# Fitting a nanobody to Flt3 ligand

A surface that mixes greasy side chains with exposed backbone poses a double problem: a binder must cover the nonpolar parts while replacing the hydrogen bonds that buried polar groups once made with water. This site, on isoform 3 of Fms-related tyrosine kinase 3 ligand, presented that mixture across helix, strand and loop.

Target sequence: MTVLAPAWSPNSSLLLLLLLLSPCLRGTPDCYFSHSPISSNFKVKFRELTDHLLKDYPVTVAVNLQDEKHCKALWSLFLAQRWIEQLKTVAGSKMQTLLEDVNTEIHFVTSCTFQPLPECLRFVQTNISHLLKDTCTQLLALKPCIGKACQNFSRCLEVQCQPGSHYAG

Starting nanobody: ELQLVESGGGLVQAGGSLTVSCAASGFTSTTLHAGWSRQAPGKERELVAYILSNGKAYYEDTVKGRFTISRDNAKNTLYLQMNSLKPEDTAMYYCARHVNFADFKIYWGQGTQVTVSG

Predicted structure:
């Protein structure tokens, strides 16, 4: 006998097989992308929002993110996504539609359980137009790799500041 | 503590004028922006106007030319002058400010009701 035959009933063997075949028993790794979440036409959505009332609305960006090629892009998208959610609370129904169109392109970062933001991050004021331009740049930086050669971003879950970043007090 | 208190709402006839104000207390003199949003019954909140630290103002298309946003920095008070009011301007009007850049928080007042009757 090349296979160990179980001494239990046929119903027990079927139940074990069904459990082994159930995809809901396997956890999905945090911040893992088996397919690219970035669409081919994401730039159109960013352009349409940029041309409206909110384009000069003030927001903030972090200026001292650690310079990790793919993690920095992902961190920037995470922070931008948080701004997009806040801006939806300010906007009316037409503007909310445009914000949600952009949000669908960056919402994939919410599959990442980021740690609380470190207190060493420095934020500066900018506007939505600059935020959207930077966000589009980060999507372009990730698009060639994410869901292809780059699938596991779990190392990025802790947002990092550049070494030697100090606040003048 | 940080507080935003709107006042000046009320009932006004169509074609009339009304000024709402927003007094801020506990805020520093530096903010990202100050602005007005409104929410009509059964609708989502929408941005009406905002003013930048340099004084440049922006308006939603349906109020442009009728509404004027202004700020009195000495009183830490934001104003919205509403002229040529229409029944569709009926809403709860809220002021908003950002104070802390790092927490992504918008601070809202309690709102003041503006009702425009025909």
């Amino acid at each position: 006998m090349t296979v160990l035959a179980p001494a239990w009933s046929p119903n027990s063997s079927l139940l074990l097989l069904l459990l082994l075949l159930s995809p809901c028993l396997r956890g999905t790794p945090d911040c893992y992308f088996s397919h690219s979440p970035i669409s081919s036409n994401f730039k159109v959505k960013f352009r349409e929002l940029t041309d409206h009332l909110l384009k000069d609305y003030p927001v903030t960006v972090a200026v001292n993110l650690q310079d990790e090629k793919h993690c920095k892009a992902l961190w920037s998208l995470f922070l931008a996504q948080r701004w997009i959610e806040q801006l939806k609370t300010v906007a009316g129904s037409k503007m909310q539609t445009l914000l949600e169109d952009v949000n669908t392109e960056i919402h994939f970062v919410t599959s990442c359980t980021f740690q609380p933001l470190p207190e060493c991050l420095r934020f500066v004021q900018t506007n939505i137009s600059h935020l959207l331009k930077d966000t589009c740049t980060q999507l372009l930086a990730l698009k060639p790799c994410i869901g292809k050669a780059c699938q596991n971003f779990s190392r990025c879950l802790e947002v990092q500041c550049q070494p030697g970043s100090h606040y003048a007090g | 503590e940080l507080q935003l208190v709107e006042s000046g709402g009320g009932l006004v006839q169509a074609g009339g004028s009304l000024t709402v104000s927003c007094a801020a207390s506990g805020f520093t003199s530096t903010t990202l922006h100050a602005g007005w949003s409104r929410q009509a019954p059964g609708k989502e909140r929408e941005l009406v106007a905002y003013i930048l630290s340099n004084g440049k103002a922006y308006y939603e298309d349906t109020v442009k030319g009728r509404f004027t946003i202004s700020r009195d920095n000495a009183k830490n008070t934001l104003y919205l002058q509403m002229n040529s009011l229409k029944p569709e301007d009926t809403a709860m009007y809220y002021c908003a400010r950002h104070v802390n850049f790092a927490d992504f928080k918008i601070y809202w007042g309690q709102g003041t009701q503006v009702t425009v009757s025909g």

All structures and effects on binding described here were computed, not measured. Numbering is sequential along each chain and follows no antibody convention.

Initially, the binder's CDR1 and CDR2 loops gathered mainly around target D56, Y57 and P58. CDR3 reached target T60, F123 and the helix bearing W83, while framework residues L47 and W108 met target V90.

## The edge of CDR2 and the target helix

With Y59N in place, the binder was predicted to fall far short of the starting design. Binder Y59 had only grazed target L53, yet the variant could not be placed reliably on the target. So light a contact did not explain the loss. Tyrosine stayed.

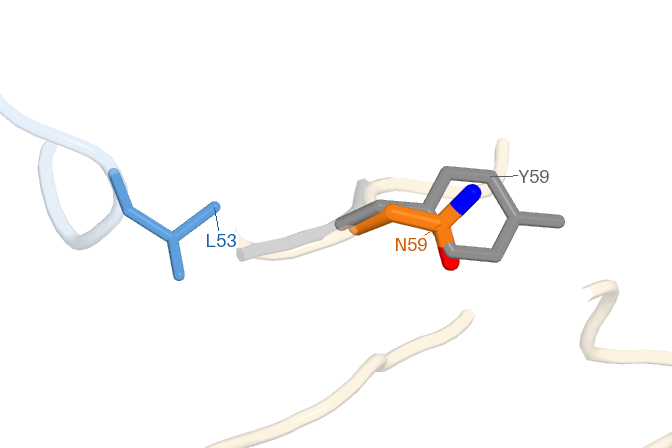
Y59N is overlaid on the earlier pose, with the old side chain gray, the new one orange and target L53 blue. Dashes in these pictures mark polar contacts in a single prediction; the description keeps to bonds found in a majority of the models.

Against the starting design, F104P likely won on predicted binding. Binder F104 had rested against target L79, R82, W83 and F123, whereas proline touched R82, W83 and Q86. Binder F101 now reached target F123, and the backbone of binder A102 hydrogen-bonded to target R82. Proline restricts backbone rotation and may have favored a better-fitting CDR3 shape. This became the best design so far.

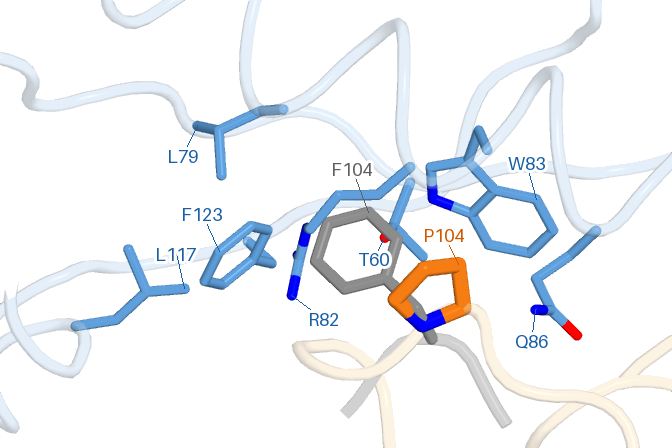
F104P is shown with target L79, R82, W83, Q86 and F123.

## CDR2 and CDR3 around target Y57 and R82

Modelled binding after Y50H, Y58G and A102P was much weaker, with no dependable pose. Binder Y50 had hydrogen-bonded to the backbone of target Y57, binder Y58 to target D56, and the binder A102 backbone to target R82. Histidine is shorter than tyrosine, glycine has no side chain and proline lacks a backbone NH, so any of these bonds could have suffered. The variant was dropped.

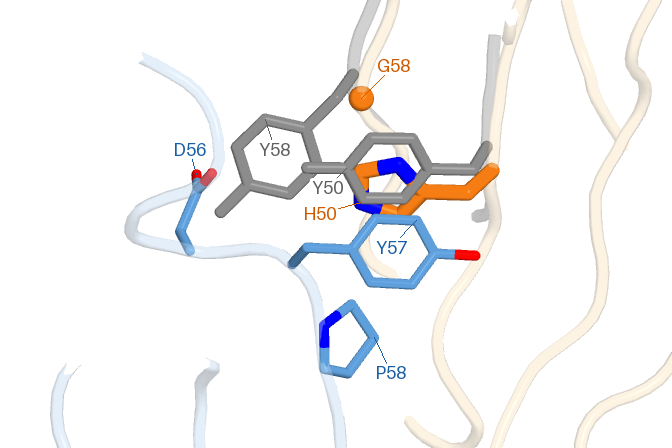
Y50H and Y58G appear beside target D56, Y57 and P58.

Carrying L52Y, P104N and K105L, the binder was predicted to underperform the best design so far by a wide margin. Binder L52 had touched target P58, binder P104 had lain against the helix, and binder K105 had brushed target Q86. Losing proline may have loosened CDR3, but without a credible complex the cause remained open.

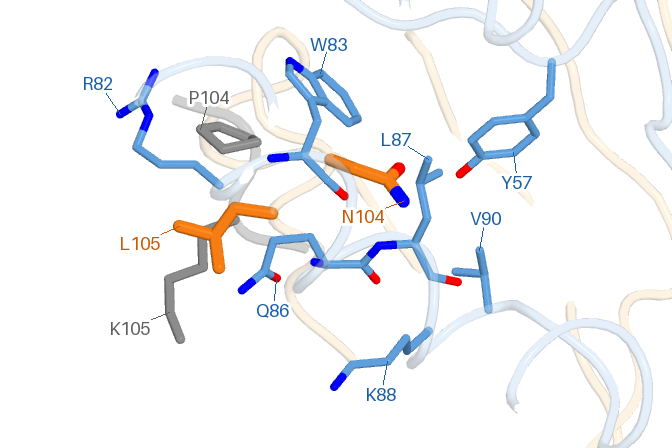
P104N and K105L are laid onto the earlier pose near target R82, W83 and Q86.

Against the best design so far, V99L likely tied on computed binding. Neither side chain at this CDR3 position held a steady contact with the target, which probably explained why an extra carbon mattered so little. Valine was retained.

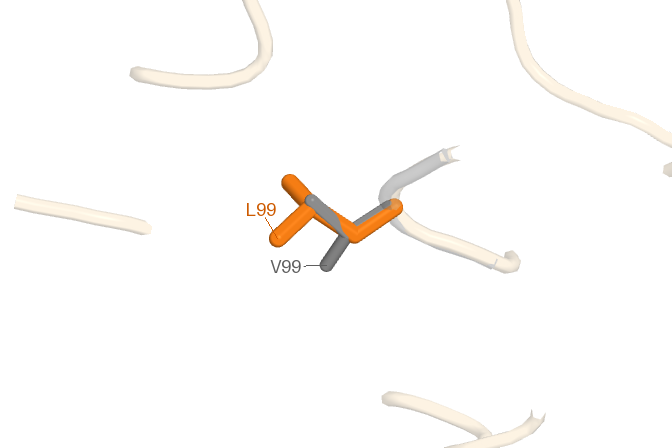
V99L is shown with no target residue near enough to draw.

Predicted binding after Y50W, P104F and K105T was far weaker, and the binder's placement became uncertain. Tryptophan removed the binder Y50 hydroxyl facing the target Y57 backbone, while threonine shortened a side chain near target Q86. Since the starting design had found a pose with F104, that reversion alone seemed an insufficient explanation.

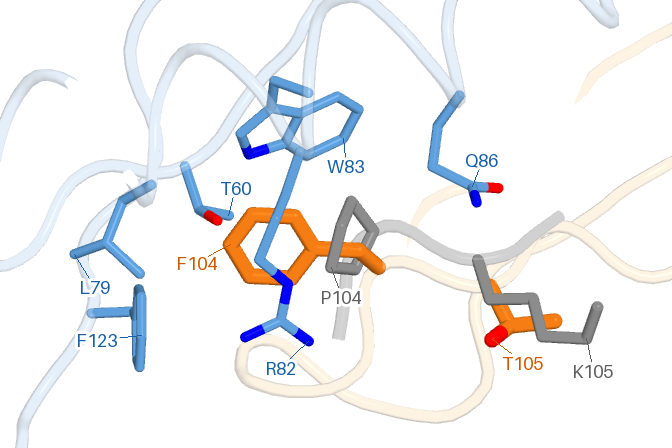
P104F and K105T appear with target R82, W83, Q86 and F123.

## The CDRs along target Y57 to T60

With H33Y, Y50W, A102Y and K105L, the modelled binder greatly underperformed the best design so far and had no reliable pose. Binder H33 and Y50 had both hydrogen-bonded to target Y57, and binder A102 had sat against target F123. Larger rings may have disturbed this arrangement, although their effects could not be separated from each other or from K105L.

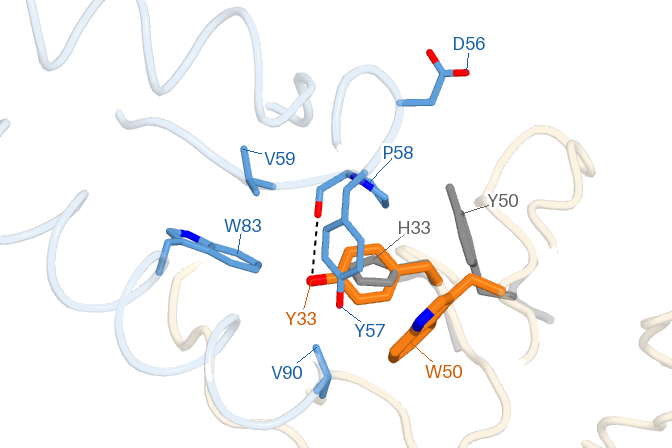
Y50W and H33Y are shown around target D56, Y57, P58 and W83.

Against the best design so far, Y50R, P104K and I106Y likely lost heavily on predicted binding. The original residues had covered target Y57 and the helix face from R82 to V90. Flexible, charged side chains may have suited those partly nonpolar surfaces poorly, especially lysine near target R82, but no trustworthy pose emerged to check this.

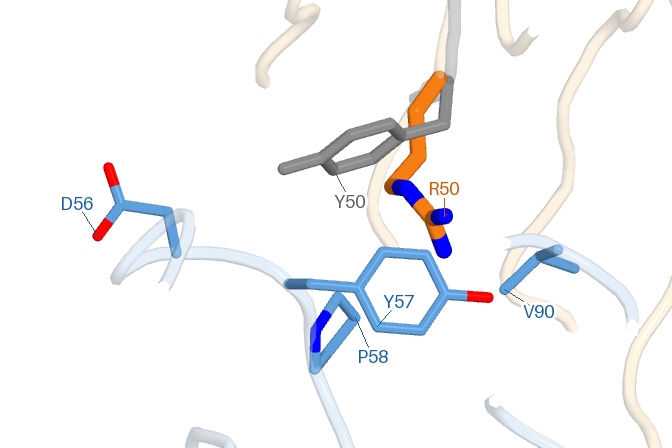
Y50R is superimposed on the earlier pose beside target D56, Y57, P58 and V90.

Computed binding after L32Y, L52N, A102L and I106S was much weaker, without a well-defined complex. These binder positions had touched target T60, P58, F123 and V90, respectively. Asparagine and serine offered less nonpolar surface, while tyrosine and leucine added bulk, and either kind of change might have spoiled the fit.

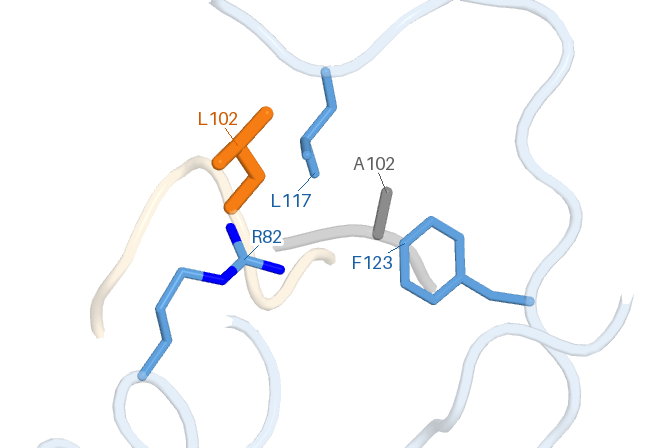
A102L is overlaid on the earlier pose near target R82, L117 and F123.

## CDR3 between target V90 and F123

With Y50I, F101N and I106S in place, the binder was expected to trail the best design so far badly, and it could not be positioned with confidence. The substitutions removed the hydroxyl bonded to target Y57, the ring against target T60 and F123, and the hydrocarbon covering target Q86 and V90. Those losses may have added up. The design carrying only F104P remained the base.

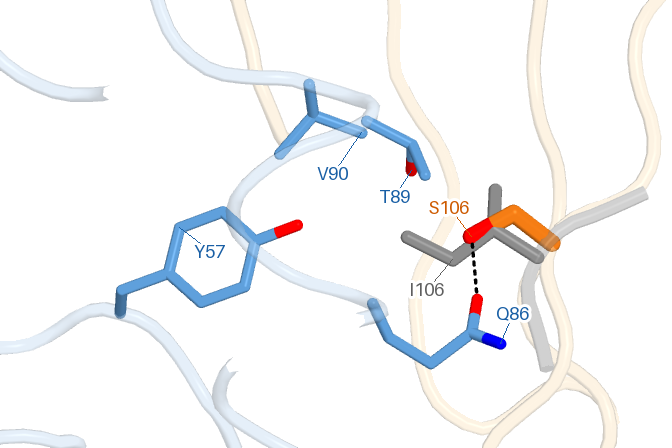
I106S appears with target Y57, Q86, T89 and V90.

Against that design, T31S, F101Q, A102R and I106F likely won by a large margin in predicted binding. Like alanine, binder R102 touched target F123 and bonded through its backbone to target R82, but it added hydrogen bonds to the backbone of target L117, P118 and L121. Arginine's long reach and fan of donors suit a loop with exposed carbonyls.

Binder F106 kept the contacts with target Q86 and V90 and added L87, while binder L47 settled against target V90. Binder Q101 gave up target F123 but preserved its backbone bond to target T60, and binder position 31 still made no lasting contact. R102 and F106 were plausible contributors, though neither was tested alone. All four substitutions were carried forward.

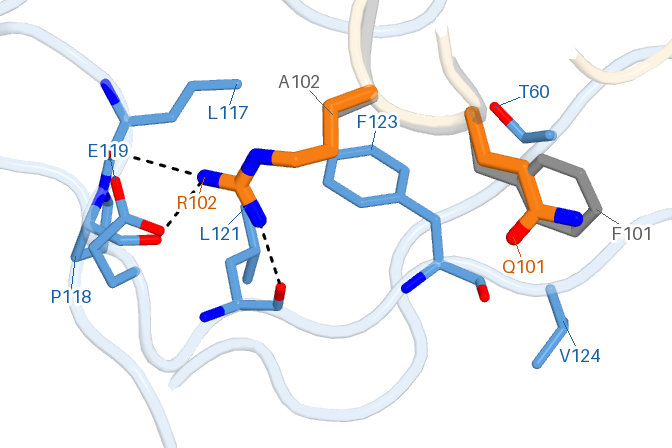
A102R and F101Q are shown with target T60, L117, P118, L121 and F123.

## CDR1 and its neighbors near target W83

Modelled binding after L32F, A34S and H98I was far weaker than for this new best design. Binder L32 had by now been nestled among target P58, V59, T60, W83 and Q125, but phenylalanine held no steady contact. Binder position 34 remained out of contact, and I98 still touched target W83. Binder H33 also lost target Y57, and binder K105 lost target Q86, suggesting a disturbance beyond the substituted positions.

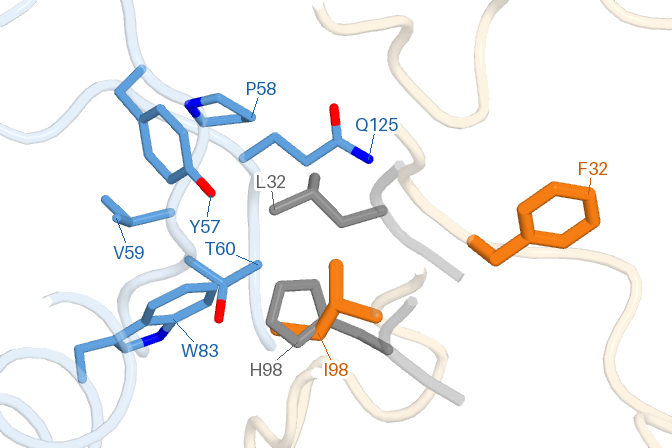
L32F and H98I appear among target Y57, P58, T60, W83 and Q125.

With H33I, Y50N and R102P, the binder was predicted to perform far below the best design so far. Binder I33 still touched target Y57 and P58 but lost the hydrogen bond to Y57, and binder N50 bonded to the backbone of target V90 instead of Y57. Binder P102 kept only the contact with target F123. The pose shifted, and binder Q101 lost its bond to target T60. A new salt bridge between binder D103 and target R82 evidently did not compensate.

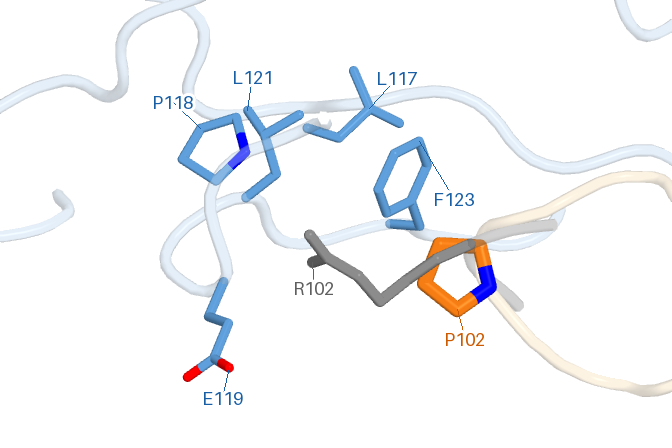
R102P is shown beside target L117, P118, E119, L121 and F123.

Against the best design so far, H98I alone likely lost on computed binding. Isoleucine touched target W83 as histidine had, but binder L32 came away from target T60, W83 and Q125. H98 may therefore have helped to position CDR1. The loss was smaller than when L32F and A34S accompanied it, implying that one or both had added to the damage. Histidine stayed.

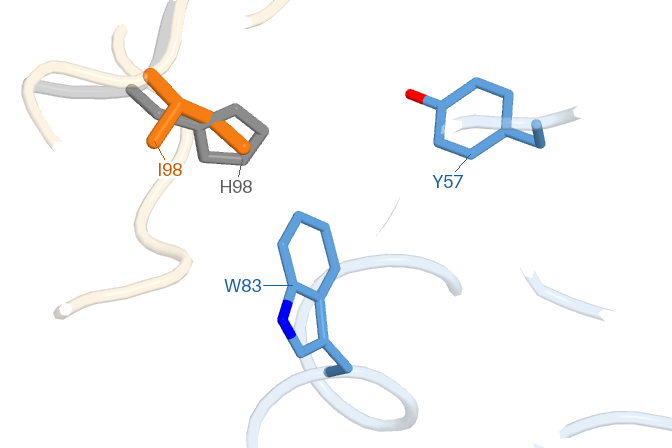
H98I appears with target Y57 and W83.

## The flanks at target Q86 and P58

Predicted binding after Y58V, D103Y and F106I was much weaker. Binder V58 no longer reached target D56, while binder Y103 lay against target L117, where aspartate had only skimmed target R82. Binder I106 kept target Q86 and V90 but exchanged L87 for Y57. Binder L47 lost both its packing and its backbone bond with target V90, and binder L32 lost target W83. These indirect losses may have mattered, and the variant was set aside.

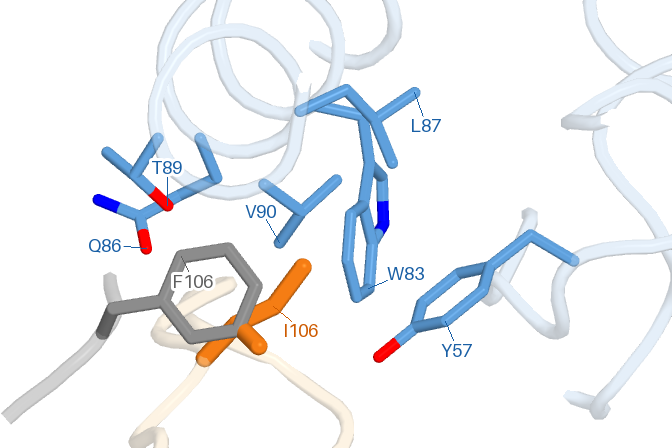
F106I is shown with target Y57, W83, Q86, L87 and V90.

With L32W, Q101P and K105R in place, the binder was predicted to outperform the best design so far. Binder W32 met the same target residues as leucine, perhaps covering them more fully. Binder P101 stopped packing against target T60 but kept the backbone bond, presumably through its carbonyl. Binder R105 touched target Q86 as lysine had. Binder L47 and Y50 regained contact with target L53, including a hydrogen bond from Y50 to its backbone. The substitutions were kept together, their separate contributions unknown.

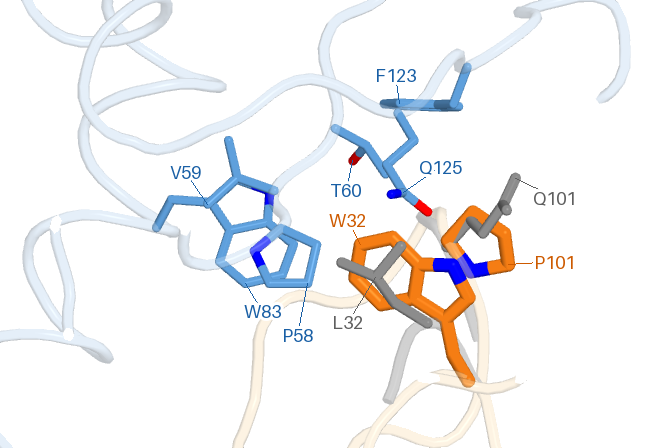
L32W and Q101P appear among target P58, V59, T60, W83 and Q125.

## The interface as a whole

The best design overall carried T31S, L32W, F101P, A102R, F104P, K105R and I106F. Its interface was modelled with confidence, and its predicted binding was far stronger than at the start.

Final sequence: ELQLVESGGGLVQAGGSLTVSCAASGFTSTSWHAGWSRQAPGKERELVAYILSNGKAYYEDTVKGRFTISRDNAKNTLYLQMNSLKPEDTAMYYCARHVNPRDPRFYWGQGTQVTVSG

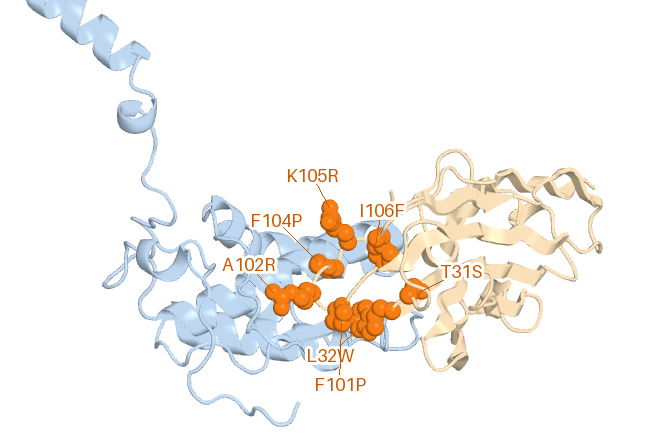
The final complex shows the target in pale blue and the binder in pale orange, with side chains that differ from the start as orange spheres.

The predictions favored a binder that paired nonpolar cover with hydrogen bonds to the target's backbone. Along the helix, that meant proline at binder position 104, the only gain isolated by a single substitution, together with an aromatic ring at 106 and framework L47 and W108 against target V90. Target P58 to T60 accommodated leucine or tryptophan at binder position 32, apparently supported by binder H98. The exposed backbone was met by long hydrogen-bond donors: binder Y50 for target L53 and Y57, and binder R102 for the loop from target L117 to L121. Binder position 101 accepted quite different side chains while its backbone held target T60.

The predictions disfavored isoleucine at binder position 98. They also disfavored every variant that replaced binder Y50 or Y58, put proline at 102 or put serine at 106, although those substitutions always came with others and remain cautions rather than rules.